Target, a nucleotidyltransferase domain-containing protein from Bacteroidota: MENTLNSLISSLKLLSNNKCYLFGSIIDENRNLKNDIDILILYKNENEPKIIREKLDQILILFPIHIIFLTYEEEDELNFIQRVNAVLI

Starting binder, a nanobody: DVQLVESGGGLVQAGGSLGLSCAASGTISSINVMGWYRQAPGKQREMVATSLYSGSTTYADSAKGRFTISRDNAKNTVYLQMNSLKPEDTAVYYCNYLQLEEGRGYGDYWGQGTQVTVSS

Predicted structure:
Amino acid sequence: MENTLNSLISSLKLLSNNKCYLFGSIIDENRNLKNDIDILILYKNENEPKIIREKLDQILILFPIHIIFLTYEEEDELNFIQRVNAVLI
Amino acid sequence: DVQLVESGGGLVQAGGSLGLSCAASGTISSINVMGWYRQAPGKQREMVATSLYSGSTTYADSAKGRFTISRDNAKNTVYLQMNSLKPEDTAVYYCNYLQLEEGRGYGDYWGQGTQVTVSS
Repeated sequence: MENTLNSLISSLKLLSNNKCYLFGSIIDENRNLKNDIDILILYKNENEPKIIREKLDQILILFPIHIIFLTYEEEDELNFIQRVNAVLI
Repeated sequence: DVQLVESGGGLVQAGGSLGLSCAASGTISSINVMGWYRQAPGKQREMVATSLYSGSTTYADSAKGRFTISRDNAKNTVYLQMNSLKPEDTAVYYCNYLQLEEGRGYGDYWGQGTQVTVSS
């Protein structure tokens, strides 16, 4: 849903301490046909994933959104962004 | 733990085709990325293609239009069909399985590699 994506992107841009990326089918299509939205969020502090999910709660219940959380150190090790050609929000 | 078994490598003439397969077994997560990487002698390992659990695929520029990744979720198996092969495709091809627990953590598993040699 385009409205859900726009709301999600707006909310993610408010996360000043986190880099957020889109990946999966949303970046390979015109965004017209989607089963889910795949998001990567990089973080530093172990409590951030819970806090972020709580901030996004109303959006997350409206659409199948899958969020992968990696610390910056984990991303440096895995290069997940390159593996899935993730796009910075 | 996840175990990966690659097969399908070998020697082929330039312009030919070759299919690779990789079966994953063990503790399989619902959120995962399977993929193929390759490493030529003296080069860094590079991504060739990846397939998300949801079916979305990503290709390196060198593979676009010639290679096709697909997966069979019932068998936890990923395939790479390689067409129009060139000598520069010669490398050891590695299967990769990356599993993520939603919200935290990861498991990154690699196969033993299978040699692909493309002769002129």

The site includes a strand bearing the target's His66 and Ile68, a hydrophobic patch around Leu78 and Phe80, and the charged Asp38, Arg53 and Arg83. The nanobody meets it mainly with its CDR2 and CDR3 loops. Numbering runs sequentially along each chain.

All structures and effects here are computer predictions and may not reflect real binding. Each mutation is in the binder, and each mutant is compared with the parent sequence, the best design so far.

Q: In CDR3, Leu98 rests against the target's Leu78, Phe80 and Arg83, while Gly103 skims its Ile67 and Phe69. How would Leu98Phe with Gly103Ala change engagement?

A: Predicted engagement weakens, and the parent stays. The mutant has no reliable placement, so its contacts are unknown. Both mutations add bulk where there may be little room.

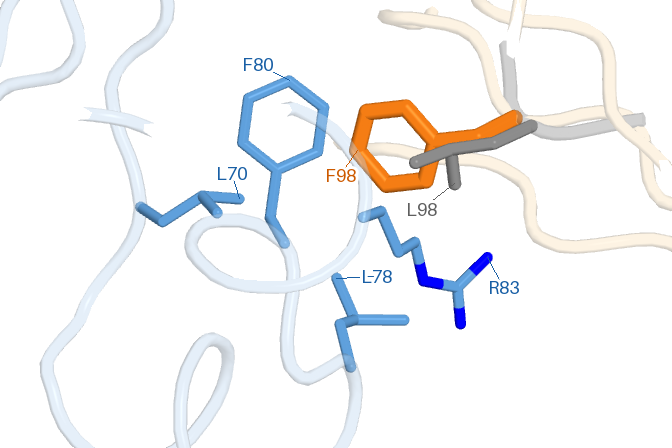
Leu98Phe near the target's Leu78, Phe80 and Arg83, with the old side chain gray, the new one orange and target residues blue. Only one of the repeated predictions is pictured each time, with dashes for its possible hydrogen bonds; the discussion ignores those that don't recur across predictions.

Q: Ile31 in CDR1 touches the target's Ile68, Ser54 in CDR2 grazes its Asp36 and Asp38, and Leu98 meets its hydrophobic patch. Does the Ile31Pro, Ser54Arg, Leu98Glu mutant retain less affinity?

A: Yes, it is predicted to retain far less, and it is dropped. No dependable complex emerges. Proline could distort CDR1, and glutamate puts a charge against a greasy surface.

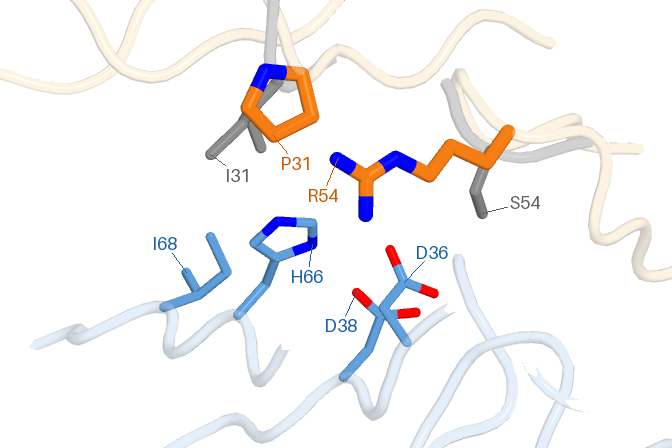
Ile31Pro and Ser54Arg overlaid on the parent's pose, near the target's Asp36, Asp38, His66 and Ile68.

Q: Ser56 in CDR2 touches the target's Gly24 and hydrogen-bonds to its Ser25 backbone, while Leu98 lies against its Leu78, Phe80 and Arg83. Is Ser56Lys with Leu98Trp deleterious to binding?

A: Yes, strongly so in the prediction, and the parent stands. The binder's position becomes uncertain. Either larger side chain might crowd the interface.

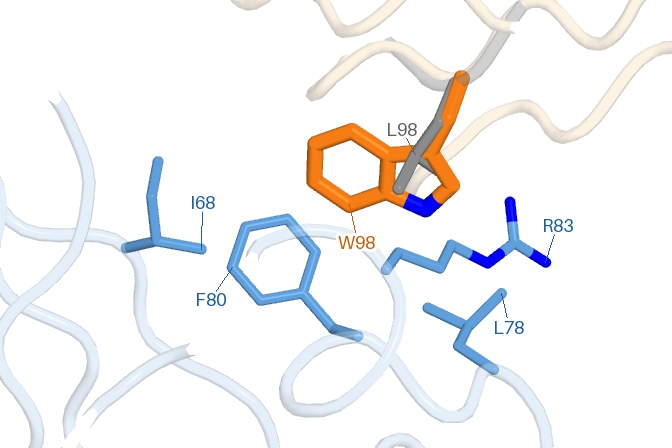
Leu98Trp overlaid on the parent's pose, near the target's Leu78, Phe80 and Arg83.

Q: In CDR2, Leu52 contacts the target's Phe23, and Thr58 brushes its Arg83, Val84 and Asn85. The claim is that Leu52Phe with Thr58Gly would impair recognition. True?

A: Not true; predicted recognition stays about steady, and the parent is kept. Phe52 reaches the target's Phe23, Gly24 and Val84, while Gly58 makes no lasting contact. The binder shifts, so Ser54 and Ser56 replace Tyr53 in bonding to the target's Asp38, and Thr50 loses its bond to the target's Arg83 backbone. Gains and losses appear to cancel.

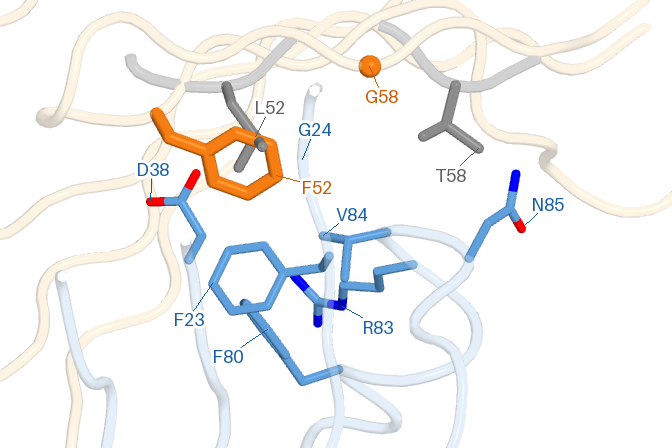
Leu52Phe and Thr58Gly near the target's Phe23, Gly24, Val84 and Asn85.

Q: Tyr53 in CDR2 hydrogen-bonds to the target's Asp38 and His66. Tyr106 in CDR3 leans on its Glu74 and Leu78 and bonds to its Glu77. What does Tyr53Leu with Tyr106Met do to the interaction?

A: It is expected to loosen it, so neither is kept. The pose is too uncertain to read. Each mutation removes a ring and a hydroxyl, and their effects cannot be separated.

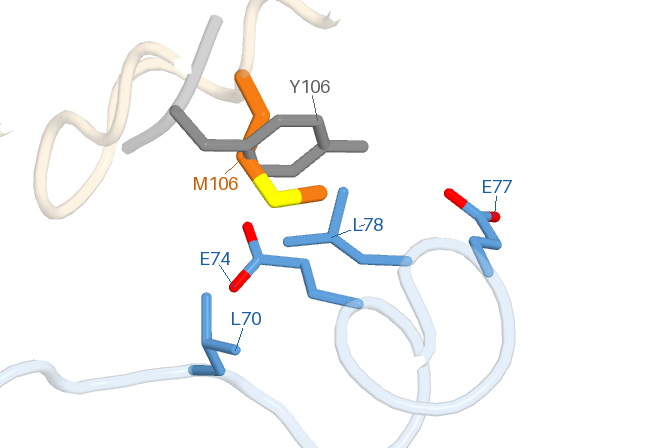
Tyr106Met near the target's Leu70, Glu74, Glu77 and Leu78.

Q: Ser54 sits at the fringe of the target's Asp36 and Asp38, and Glu102 in CDR3 forms a salt bridge with its Arg53. What is the binding consequence of Ser54Asp with Glu102Asp?

A: Predicted binding is enhanced, and this mutant becomes the parent sequence. Asp54 hydrogen-bonds to the target's Ser25, despite the like charge of Asp38 nearby. Asp102 keeps the salt bridge, touches the target's His66 and bonds to its Ile67 backbone. The binder's Gly103 now pairs backbone to backbone with that Ile67, suggesting that the shorter acid lets CDR3 settle against the strand.

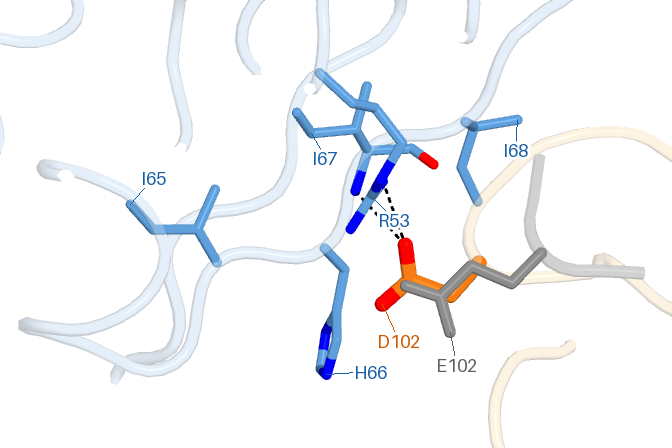
Glu102Asp near the target's Arg53, His66 and Ile67.

Q: Gly55 in CDR2 has no stable contact, Gly103 bonds to the backbone of the target's Ile67 and Phe69, and Tyr106 lies against its Glu74 and Leu78. How would Gly55Trp, Gly103Ala and Tyr106Leu together change engagement?

A: Modelled engagement weakens greatly, and all are discarded. Trp55 finds no partner, Leu106 touches the target's Leu70 and Leu78, and Ala103 loses the backbone bonds. The binder's Tyr37, Thr50 and Leu98 also lose contact with the target's Arg83. Even a methyl group at 103 may obstruct the close approach to the strand.

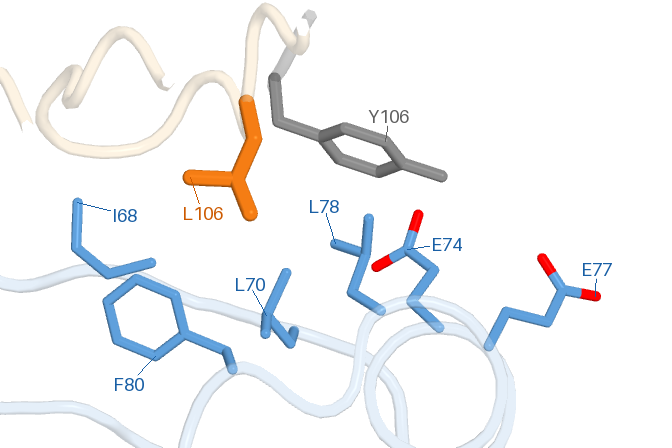
Tyr106Leu near the target's Leu70, Glu74 and Leu78.

Q: Thr58 only skirts the target's Gln82 to Asn85, and Asn96 in CDR3 hydrogen-bonds to its Arg83. Does the Thr58Val, Asn96Asp mutant retain less affinity?

A: No, it is predicted to hold more, and it becomes the parent sequence. Val58 nestles against the target's Val84 and Asn85, and Asp96 forms a salt bridge with its Arg83. Both mutations preserve shape while changing chemistry, and either a greasier contact or a matched charge could explain the gain.

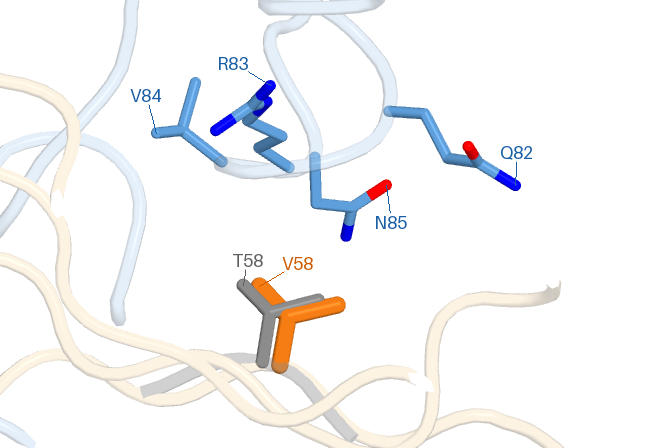
Thr58Val near the target's Arg83, Val84 and Asn85.

Q: Leu98 touches the target's Leu78, Phe80 and Arg83, and Gly103 pairs with its strand backbone. Is Leu98Ile with Gly103Asn deleterious to binding?

A: Yes, severely by prediction, so the parent remains. Ile98 no longer reaches the target's Phe80. Asn103 trades the backbone pairing for a hydrogen bond to the target's Arg53, while the binder's Asp102 loses its bonds to that arginine and to Ile67. A side chain at 103 plausibly displaces the loop.

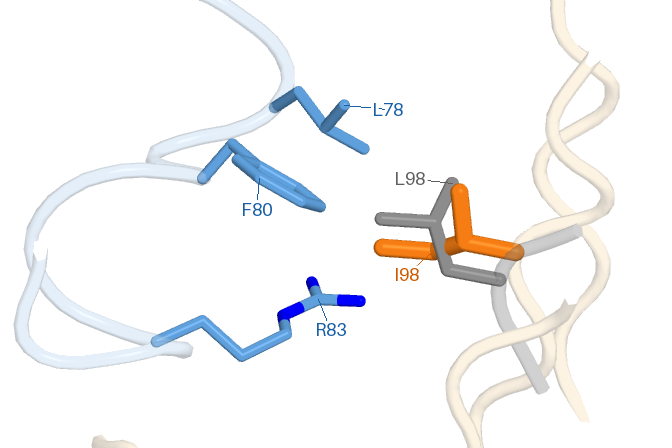
Leu98Ile near the target's Leu78, Phe80 and Arg83.

Q: Gly55 just grazes the target's Arg31, and Leu98 sits against its Leu78, Phe80 and Arg83. Suppose someone says Gly55Trp with Leu98Glu would impair recognition. True?

A: True; predicted recognition is badly impaired, and the mutant is set aside. No trustworthy pose results. Glutamate probably suits the hydrophobic patch poorly, even with the target's Arg83 close by, though Trp55 may share the blame.

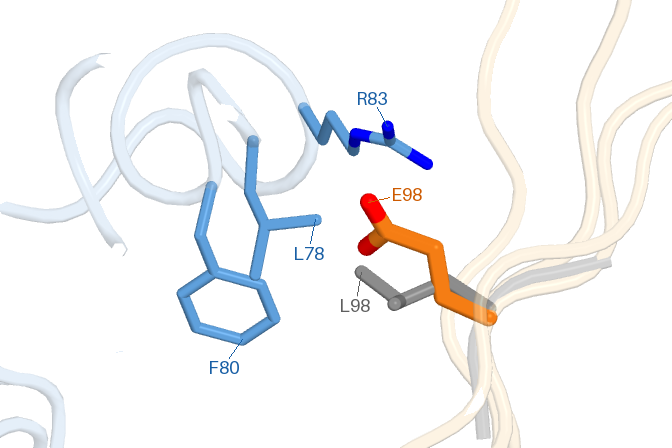
Leu98Glu overlaid on the parent's pose, near the target's Leu78, Phe80 and Arg83.

Q: Ser29 in CDR1 has no regular partner, Ser56 now only brushes the target around Gly24 and Ser25, and Asp108 in CDR3 touches its Leu78 and forms a salt bridge with its Arg83. What do Ser29Gly, Ser56Thr and Asp108Glu do to the interaction?

A: They are expected to tighten it, and all pass into the parent sequence. Gly29 makes no steady contact and Thr56 remains marginal. Glu108 keeps the salt bridge but leaves the target's Leu78, and the binder's Val58 gains contact with the target's Arg83. These small differences do not clearly explain the improvement.

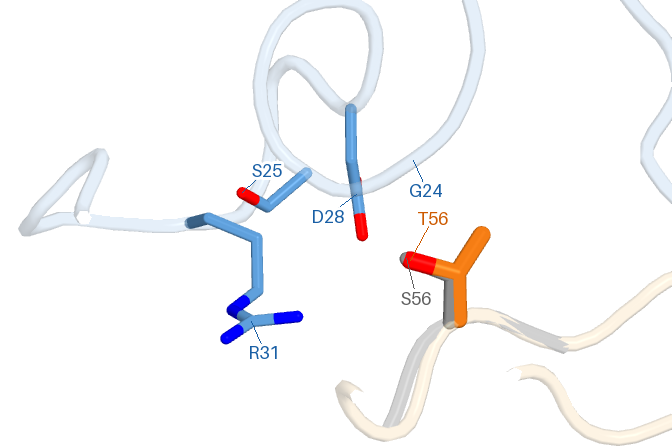
Ser56Thr near the target's Gly24, Ser25, Asp28 and Arg31.

Q: Gly103 bonds to the target's strand backbone, while its neighbor Arg104 hydrogen-bonds to the target's Tyr43 and lies against its Pro49. What is the binding consequence of Gly103His with Arg104Gln?

A: Computed binding is reduced, and the parent is unchanged. His103 touches the target's Pro49 but gives up the backbone bonds, and Gln104 holds no contact. The binder's Asp102 also releases the target's Ile67, again suggesting that the loop needs glycine to lie close.

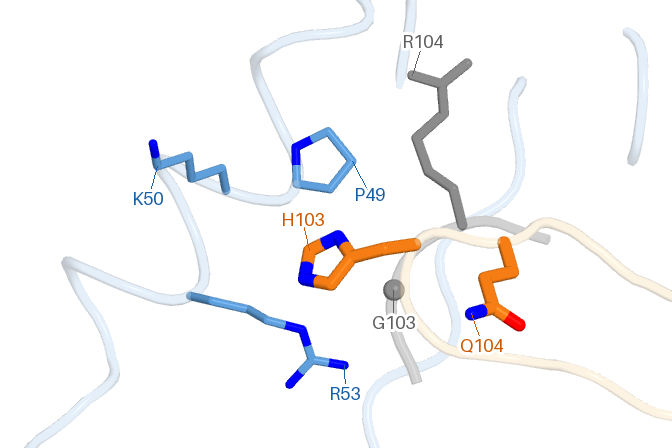
Gly103His and Arg104Gln near the target's Pro49, Lys50 and Arg53, with the parent overlaid on the mutant's pose.

Q: Asp96 forms a salt bridge with the target's Arg83, and Asp102 engages its Arg53, His66 and Ile67. How would Asp96Trp with Asp102Tyr change engagement?

A: Predicted engagement weakens sharply, and the parent is retained. Trp96 leans on the target's Arg83 and Tyr102 hydrogen-bonds to its His66, but both salt bridges vanish. The binder's Thr50 and Val58 stop resting on that Arg83, so a bulky, uncharged residue at 96 may upset the cluster around it.

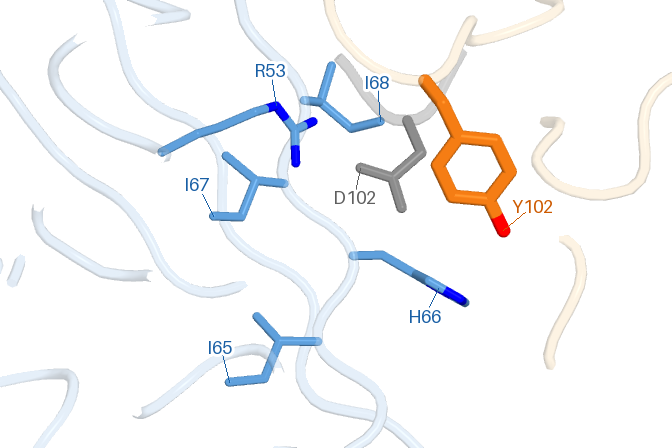
Asp102Tyr near the target's Arg53, His66 and Ile67.

Q: Leu98 now touches the target's Phe80 and Arg83, and Arg104 its Tyr43 and Pro49. Does the Leu98Ile, Arg104Lys mutant retain less affinity?

A: Yes, far less is predicted, and neither mutation carries forward. Ile98 contacts the target's Leu78 and Arg83. Lys104 gains a salt bridge with the target's Glu46 but loses the hydrogen bond to its Tyr43, and the binder's Ile31, Met47 and Val58 lose contacts. Isoleucine's earlier branching may fit poorly, though the contacts hardly account for so large a drop.

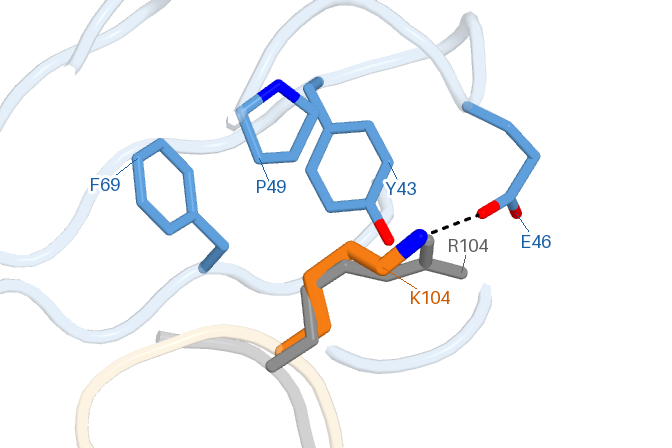
Arg104Lys near the target's Tyr43, Glu46 and Pro49.

Q: Asp54 bonds to the target's Ser25 and Arg31 while sitting close to its Asp38, and Asp96 pairs with its Arg83. Is Asp54Arg with Asp96Asn deleterious to binding?

A: Yes, the modelled loss is large, and the parent holds. Arg54 forms a salt bridge with the target's Asp36 but abandons its Ser25 and Arg31. Asn96 keeps only a hydrogen bond to the target's Arg83. The new charge pair apparently cannot repay what the aspartates supplied.

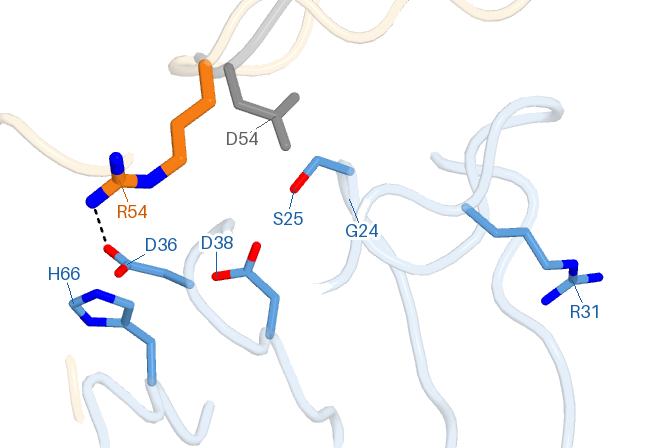
Asp54Arg near the target's Ser25, Arg31, Asp36 and Asp38.

Q: Tyr53 hydrogen-bonds to the target's Asp38 and His66, and Asp102 engages its Arg53, His66 and Ile67. One might say Tyr53His with Asp102Ile would impair recognition. True?

A: Not true; predicted recognition barely changes, and the parent is kept. His53 has no steady partner, and Ile102 touches only the target's His66. The binder's Val33 gains contact with the target's Phe80 and Arg83, while Leu98 leaves that Phe80. The contacts do not fully explain this tolerance, but the lost polar bonds seem dispensable here.

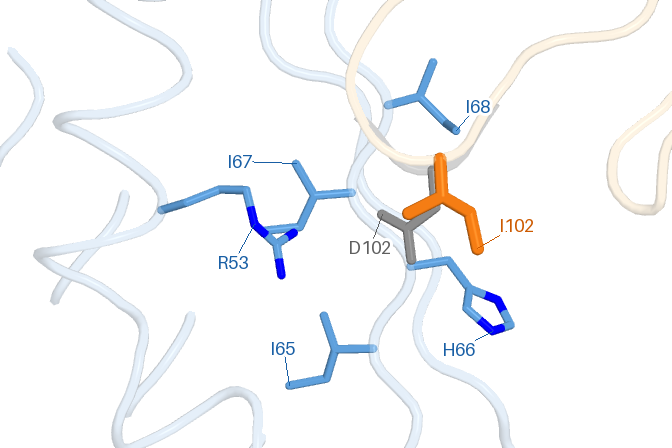
Asp102Ile near the target's Arg53, His66 and Ile67.

The best design carries Ser29Gly, Ser54Asp, Ser56Thr, Thr58Val, Asn96Asp, Glu102Asp and Asp108Glu. It is predicted to bind far better than the starting nanobody, with a confidently modelled interface.

Final sequence: DVQLVESGGGLVQAGGSLGLSCAASGTIGSINVMGWYRQAPGKQREMVATSLYDGTTVYADSAKGRFTISRDNAKNTVYLQMNSLKPEDTAVYYCDYLQLEDGRGYGEYWGQGTQVTVSS

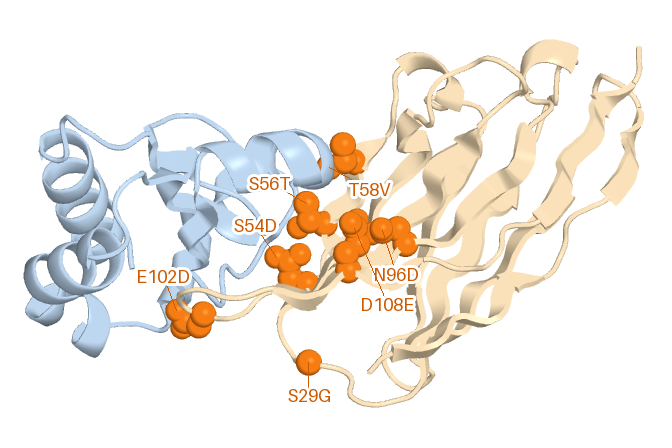
The final complex, with the target pale blue, the binder pale orange and side chains that differ from the start as orange spheres.

The predictions favor a binder that surrounds the target's Arg83, with acids at 96 and 108, hydrogen bonds from Tyr37 and Thr50, and valine at 58. They favor leucine at 98 beside the target's Phe80, with Ile31, Leu100 and Tyr106 covering neighboring hydrophobic surface. Glycine at 103 allows backbone pairing with the target's Ile67 and Phe69, and arginine at 104 reaches its Tyr43. Aspartates at 54 and 102 suit the target's Ser25 and Arg53 respectively, although 102 can tolerate isoleucine alongside His53.

The predictions disfavor any tested replacement of the binder's Leu98 or Gly103, as well as arginine at 54 and tryptophan at 55 or 96. Since mutations always came in groups, these preferences are inferences. Overall, the predictions favor small adjustments of length and charge that leave CDR3 lying close against the target.